Nanobody variants against a DUF5615 domain protein

A valine on a strand of the target offered the starting nanobody both a backbone to pair with and a greasy side chain to lean against. It lay beside a helix bearing isoleucines, with acidic residues on either side of the site. The target was a DUF5615 domain-containing protein from Chloroflexota, possibly a single domain of it.

Target sequence: MKEEDNKTPPKLLLDEHIWLYLAKLLREQGFDVTHVNEVDLVATPDNKIMEYAISKKMAVVTFNIKDYIPLAIQYVEDGKEHYGVVVSKELSRGELQKRVIKLLKNVTAEELMNSVRYL

Starting nanobody (VHH): QVQLQESGGGLVQPGGSLRLSCAASGTISSILLMGWYRQAPGKERELVASISSSGKIYYAESVEGRFTISRDNVKNTLYLQMNSLKPEDTAMYYCRDHFGGSWGQGTQVTVSS

The predicted pose of the binder on its target:
Amino acid sequence: MKEEDNKTPPKLLLDEHIWLYLAKLLREQGFDVTHVNEVDLVATPDNKIMEYAISKKMAVVTFNIKDYIPLAIQYVEDGKEHYGVVVSKELSRGELQKRVIKLLKNVTAEELMNSVRYL
Amino acid sequence: QVQLQESGGGLVQPGGSLRLSCAASGTISSILLMGWYRQAPGKERELVASISSSGKIYYAESVEGRFTISRDNVKNTLYLQMNSLKPEDTAMYYCRDHFGGSWGQGTQVTVSS
């Protein structure tokens, strides 16, 4: 039986400019986190990253605010679902880790569905 | 932080109408994308309708032609006019801001003969 979605941490797909080792660190803590490098999606267009994330029910975490916010809005305007987009300016590795852990502990997959959040 | 409070639900017979309201605790006109979702028992929440700040509107196929979403920027309120209601429309209805918003408590709509 599947856990209730309102209690489940989001699954995360980290964009190519995000620190690669972070995905491993977070998986070791029991979170479901993948980096685009780990699934051979480096240098892949943003819309294809979104398609992949949706196919795996993942939220995208990215520093590319300019491209991902309009893309996320367009999905909902077209009646398409996504599992969340989390945007940020570039951060140091320590601050990035702190904020992503805070997100994973405080925001559920259901709360991220179809939404945009600043990290 | 925008807080949203849904109201206007109730019990109606098939073919009836209800108007849902969603009061916002901030300026609704600054919110890029608002929507109504519904959740029937044992099912996942689904998007019913959305309206963007640019005025683009989406309706789920199951409600198109029967439901009308609108927003009133003076009253800071989002509406869902629901006509020709069917038993399949029975659900908890939620208003949502798609930018960082949590889910509210919702308002129950029950369509029963």

All structures and binding effects described here were computed, and none was tested by experiment. Numbering runs sequentially along each chain rather than following an antibody scheme. Each variant was made from, and compared with, the best design so far, called the template. Replacements are always in the nanobody.

Variant 1. The replacements p.Ser50Arg and p.Tyr58Ala changed CDR2, where Ser50 had grazed target Val76 and Tyr58 had rested against target Asp78 and Gly79. The pair was predicted to be strongly deleterious, and the starting design remained the template. No reliable binding pose emerged. Crowding by arginine or loss of the aromatic ring could each have been responsible.

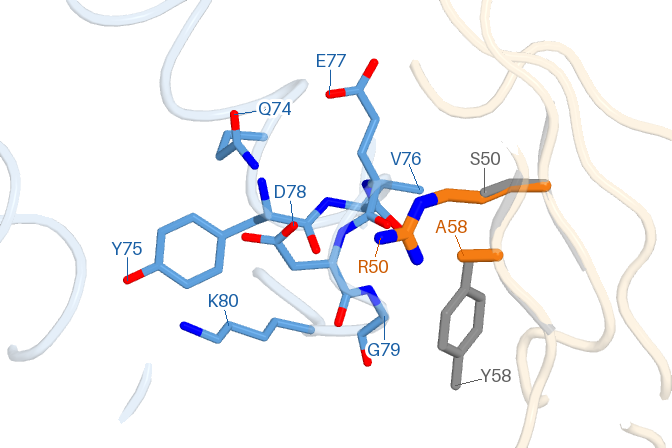
Replacements p.Ser50Arg and p.Tyr58Ala, overlaid on the template's pose near target Val76, Asp78 and Gly79, with old side chains gray, new ones orange and target residues blue. In every panel, a dashed line is a polar contact in that particular model; the discussion ignores those that don't recur across predictions.

Variant 2. In CDR3, p.Gly101Ala added a methyl group to a residue that had brushed target Glu111 and Arg117. The variant outperformed the start in silico and became the template. Ala101 made only light contact with Arg117, so the contacts did not explain the gain; a slightly stiffer loop was one possibility.

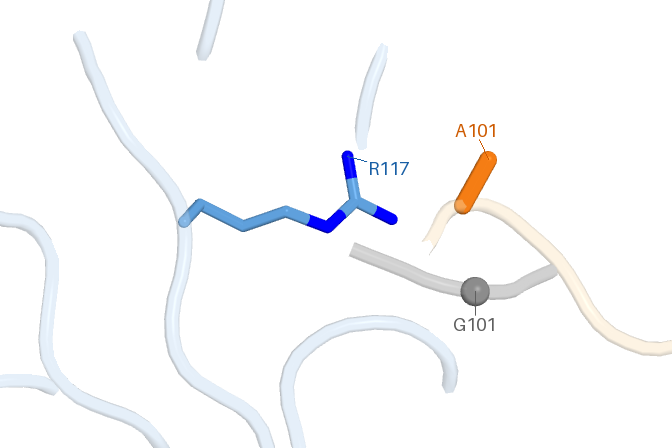
Replacement p.Gly101Ala beside target Arg117.

Variant 3. CDR1 Leu33, which had lain against target Ile73 and Val76, was changed by p.Leu33Asp, while p.Ser50Ala altered the serine at the edge of Val76. Predicted affinity was much lower, and the nanobody could not be placed with confidence. A carboxylate on a hydrophobic patch seemed the likelier cause, although neither replacement was tried alone.

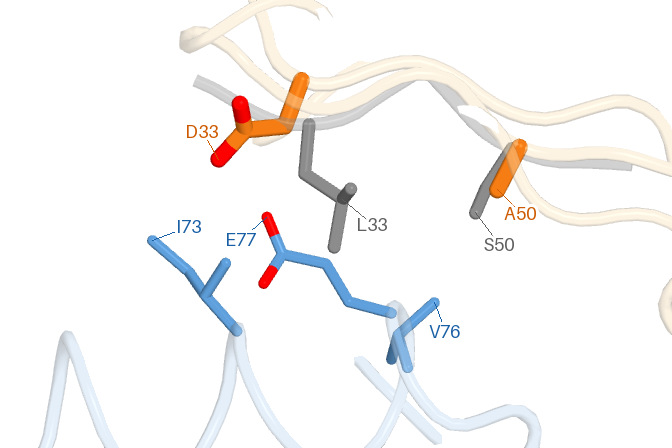
Replacements p.Leu33Asp and p.Ser50Ala, overlaid on the template's pose near target Ile73, Val76 and Glu77.

Variant 4. The ring of CDR3 Phe99 had nestled among target Ile69, Ile73 and Val116, and p.Phe99Ile exchanged it for a branched chain. This was a poorer predicted binder. Ile99 kept Ile73 and Val116 but no longer reached Ile69. Also lost were the hydrogen bonds from Tyr37 to target Asn114 and from the Gly100 backbone to target Arg117, and the salt bridge from Arg45 to target Glu110. The smaller side chain may have changed how the whole nanobody sat.

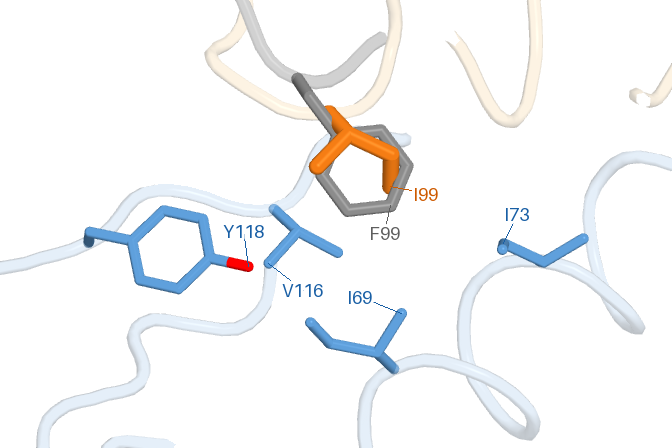
Replacement p.Phe99Ile among target Ile69, Ile73, Val116 and Tyr118.

Variant 5. With p.Gly100Ser, a side chain was added to the CDR3 residue whose backbone had hydrogen-bonded to target Arg117. The variant was predicted to bind far more weakly. That bond disappeared, and Ser100 only skimmed target Glu111 and Ser115. The loop may have shifted unfavorably, but the contacts gave no firm explanation for so large an effect.

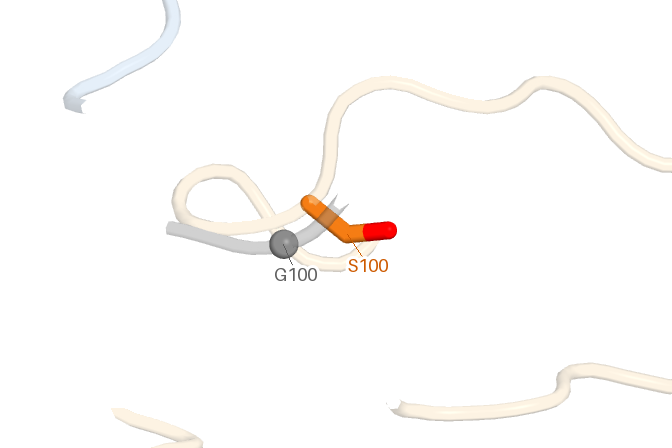
Replacement p.Gly100Ser, with no target residue near enough to be drawn.

Variant 6. Both p.Gly100Arg and p.Ser102Arg put positive charge into CDR3, where Gly100 had bonded to target Arg117 and Ser102 had pressed against target Glu111. Predicted affinity was higher, and this variant became the template. Arg100 held no consistent contact, and Arg102 just reached Glu111. Longer-range attraction to the acidic Glu110 and Glu111 may have helped, but neither arginine could be credited separately. Evidently, position 100 did not have to be glycine.

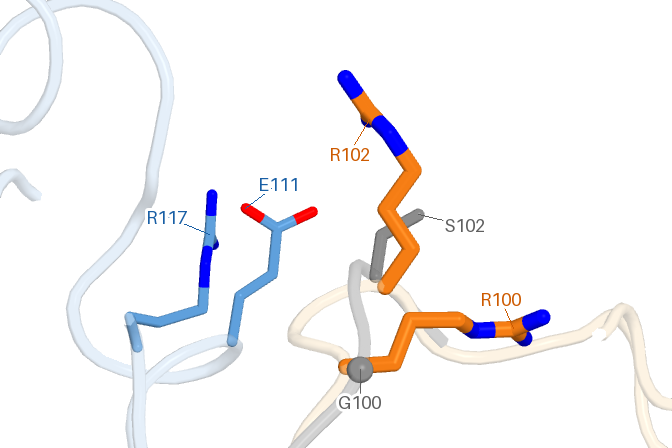
Replacements p.Gly100Arg and p.Ser102Arg near target Glu111 and Arg117.

Variant 7. The reversion p.Ala101Gly removed a methyl group that, in the new template, sat against target Glu111 and Arg117. It was predicted to be neutral, and Ala101 was kept. Glycine touched both residues only lightly, and framework Trp103 lost its packing against Glu111. Alanine's earlier advantage apparently mattered less between the new arginines.

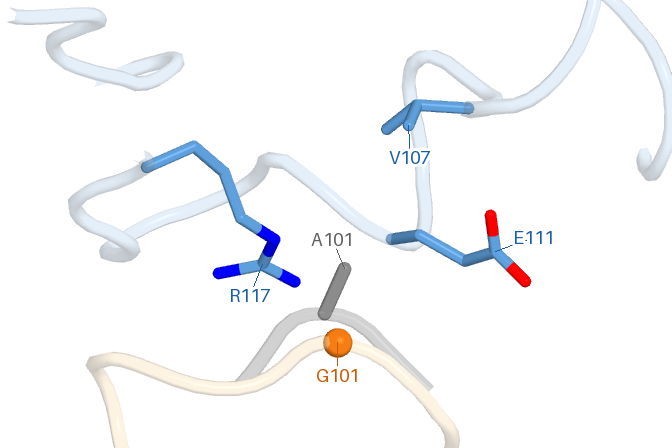
Replacement p.Ala101Gly near target Val107, Glu111 and Arg117.

Variant 8. A hydroxyl was added by p.Ala101Ser to the same residue adjoining target Glu111 and Arg117. Predicted affinity was essentially unchanged, so the template stayed. Ser101 lay against Glu111 but not Arg117, suggesting that a small side chain sufficed here, polar or not.

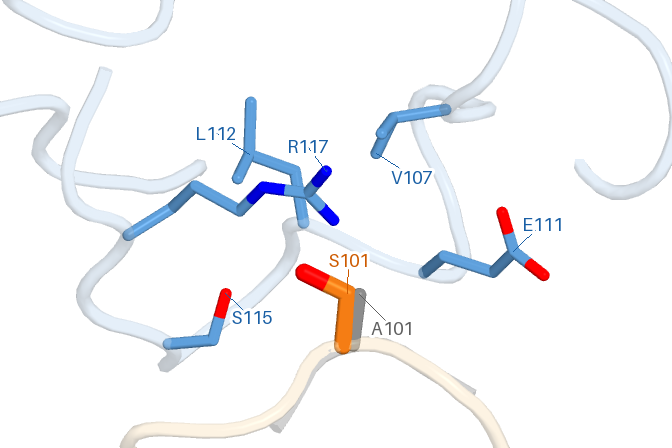
Replacement p.Ala101Ser near target Glu111, Ser115 and Arg117.

Variant 9. CDR3 Arg96 had hydrogen-bonded to the backbone of target Glu111 and Met113 before p.Arg96Tyr replaced it. The variant underperformed severely in silico and gave no dependable pose. Arginine's long, flexible side chain can donate hydrogen bonds to neighboring backbone carbonyls, which a rigid phenol probably could not match.

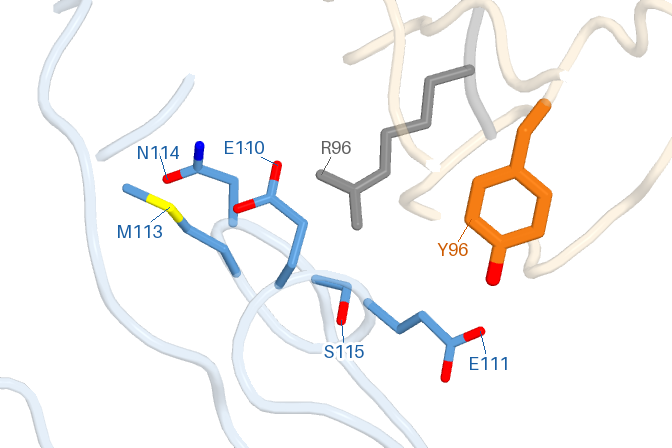
Replacement p.Arg96Tyr near target Glu111, Met113 and Asn114.

Variant 10. The replacements p.Leu32Met and p.Tyr58Phe affected a CDR1 contact with target Ile73 and the CDR2 contact with target Asp78 and Gly79. Together they made a far poorer predicted binder, whose position on the target was uncertain. Either leucine's branched shape or tyrosine's hydroxyl may have mattered, and the pairing could not distinguish them.

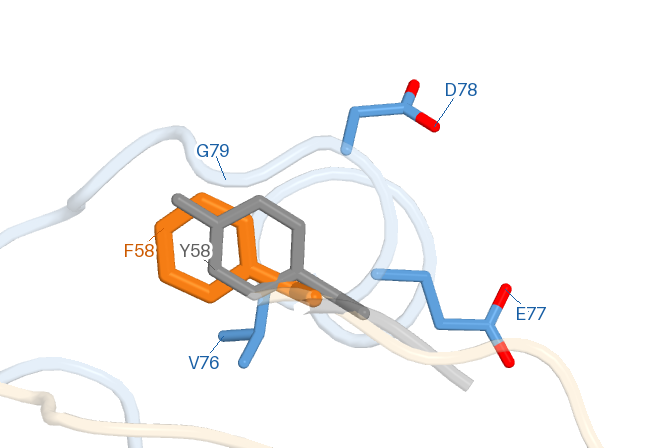
Replacement p.Tyr58Phe near target Glu77, Asp78 and Gly79.

Variant 11. On its own, p.Tyr58His put a smaller ring where tyrosine had covered target Asp78 and Gly79. It was predicted to be strongly deleterious. His58 retained Gly79 but not Asp78, and Trp103 no longer packed against target Glu111. The imidazole probably covered too little of this turn in the target.

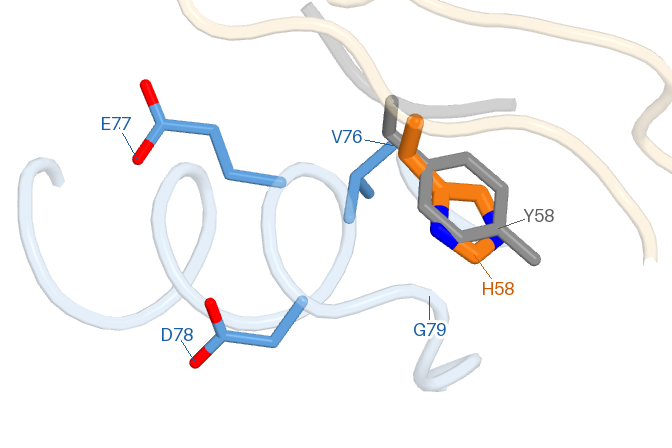
Replacement p.Tyr58His near target Glu77, Asp78 and Gly79.

Variant 12. With p.Ala101Tyr, an aromatic ring took the place of the methyl next to target Glu111 and Arg117. Predicted affinity fell sharply. Tyr101 leaned on Arg117 but lost Glu111. Since glycine, alanine and serine had all been accommodated, bulk was the likely problem.

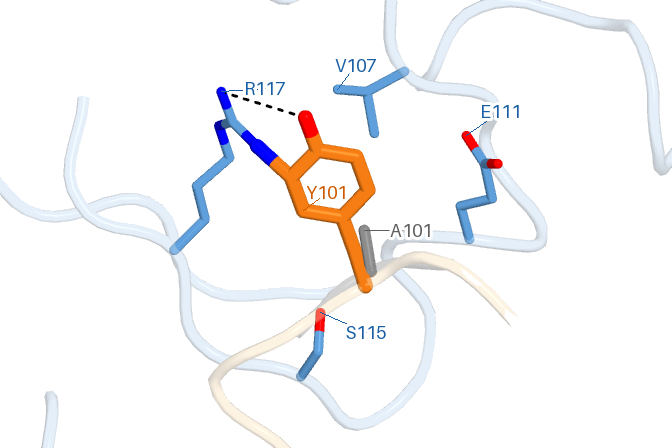
Replacement p.Ala101Tyr near target Val107, Glu111 and Arg117.

Variant 13. The replacement p.Phe99Arg introduced a charge where phenylalanine had contacted target Ile69, Ile73 and Val116. Much weaker binding was predicted, with no convincing pose. Burying a guanidinium among these aliphatic side chains would be costly, which could explain why arginine fared worse than isoleucine had.

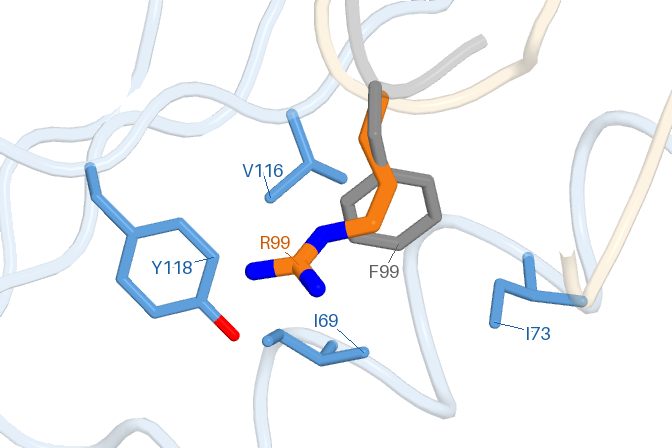
Replacement p.Phe99Arg, overlaid on the template's pose among target Ile69, Ile73, Val116 and Tyr118.

Variant 14. Here p.Arg96Lys changed the residue bonded to the backbone of target Glu111 and Met113, and p.Ala101Arg changed the one against target Glu111 and Arg117. The combination underperformed by a wide margin in silico and yielded no trustworthy complex. Lysine kept the charge but lacked arginine's forked donor group, while Arg101 brought bulk and like charge toward Arg117. Either could have been the cause.

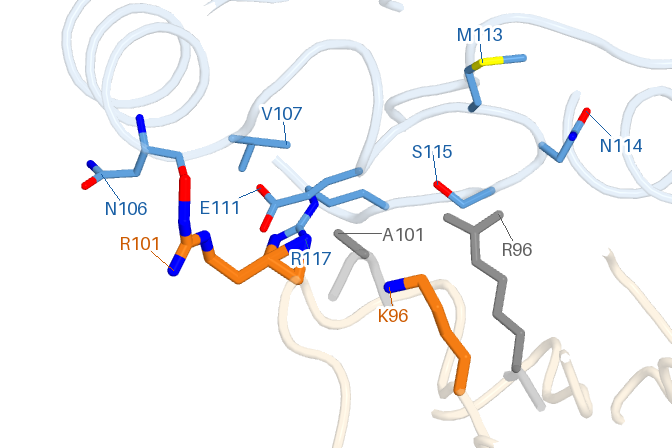
Replacements p.Arg96Lys and p.Ala101Arg near target Glu111, Met113 and Arg117.

Variant 15. The replacement p.His98Phe was combined with p.Ala101Ser. CDR3 His98 had touched target Val76 and Asn114 and paired backbone to backbone with target Val116, while Ala101 had adjoined Glu111 and Arg117. This was a much poorer predicted binder. Phe98 kept the same contacts and Ser101 kept Glu111, but Trp103 lost its packing against Glu111. Because Ser101 alone had been neutral, phenylalanine was the probable cause, perhaps through its size or lack of polarity; its own contacts did not show why.

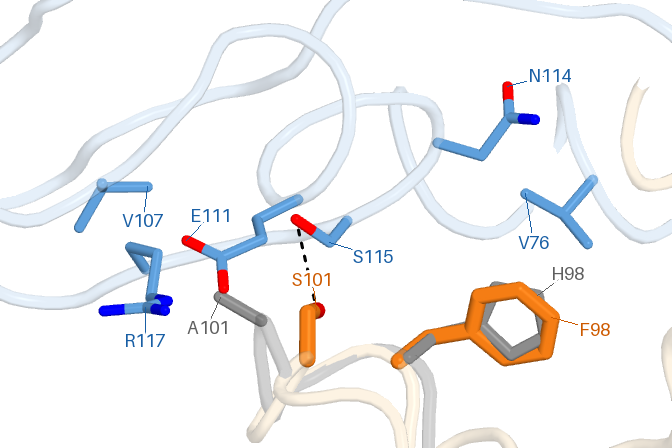
Replacements p.His98Phe and p.Ala101Ser near target Val76, Glu111, Asn114 and Arg117.

Variant 16. In this variant, p.Leu33Val shortened the side chain against target Ile73 and Val76, and p.Arg96Tyr replaced the donor to the backbone of target Glu111 and Met113. Predicted affinity was far lower, and the modeling settled on no reliable pose. Tyr96 alone had done the same, so nothing could be concluded about valine.

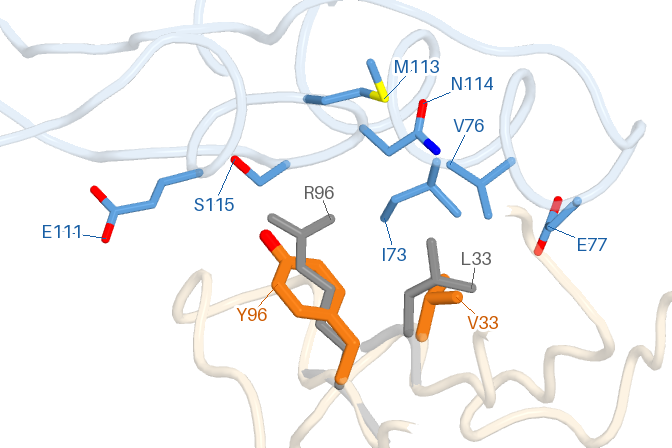
Replacements p.Leu33Val and p.Arg96Tyr, overlaid on the template's pose near target Ile73, Val76, Glu111 and Met113.

Variant 17. A small amide replaced the ring over target Asp78 and Gly79 in p.Tyr58Asn. The variant was predicted to bind much more weakly. Asn58 contacted target Glu77 and lost both former partners. As with histidine, a shorter side chain seemed unable to stand in for tyrosine.

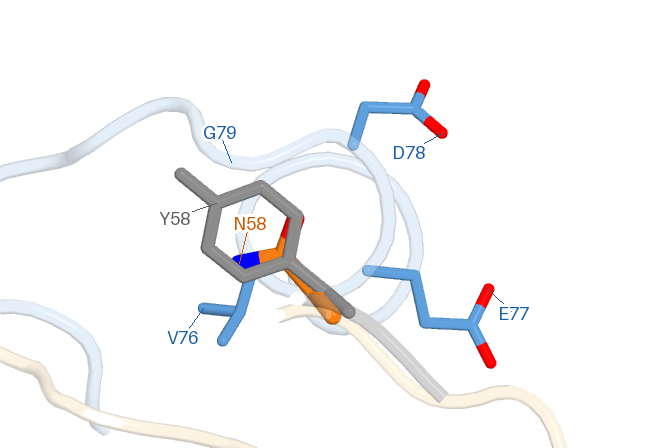
Replacement p.Tyr58Asn near target Glu77, Asp78 and Gly79.

The best design overall was variant 6, carrying p.Gly100Arg, p.Gly101Ala and p.Ser102Arg. It was a far better predicted binder than the start, and its interface was modeled with confidence.

Final sequence: QVQLQESGGGLVQPGGSLRLSCAASGTISSILLMGWYRQAPGKERELVASISSSGKIYYAESVEGRFTISRDNVKNTLYLQMNSLKPEDTAMYYCRDHFRARWGQGTQVTVSS

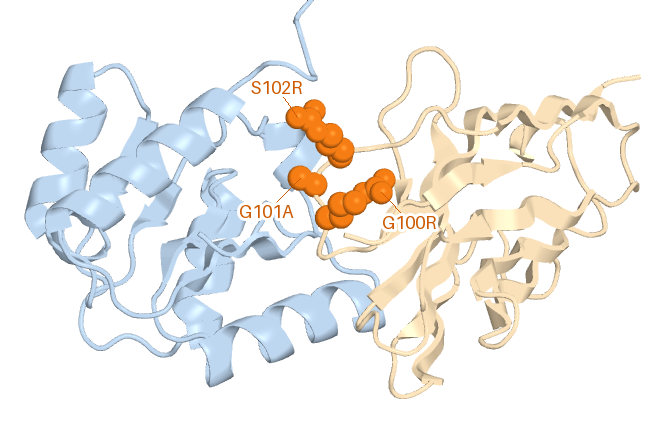
The whole final complex, with the target pale blue, the nanobody pale orange and side chains that differ from the start as orange spheres.

The predictions favored a hydrophobic core, with nanobody Phe99 against target Ile69, Ile73 and Val116, flanked by Leu32 and Leu33, although those leucines were only changed alongside other residues. Around it, they favored Arg96 for bonding to the target backbone at Glu111 and Met113, His98 beside target Val76 and Asn114 with its backbone paired to Val116, and a full-sized Tyr58 over target Asp78 and Gly79.

Other contacts in the final model were never varied. Framework Tyr37 hydrogen-bonded to target Asn114, Arg45 formed a salt bridge with Glu110, and Trp103 bonded to Glu110 and lay against both it and Glu111. In CDR2, Ser52 bonded to target Glu77 and Lys56 formed a salt bridge with Asp78.

The predicted gains came from the CDR3 rim, where a small residue at 101 between arginines at 100 and 102 was favored. The predictions argued against charge in the hydrophobic core, smaller side chains at 58 or 99, tyrosine at 96, bulk at 101, serine at 100 and, probably, phenylalanine at 98.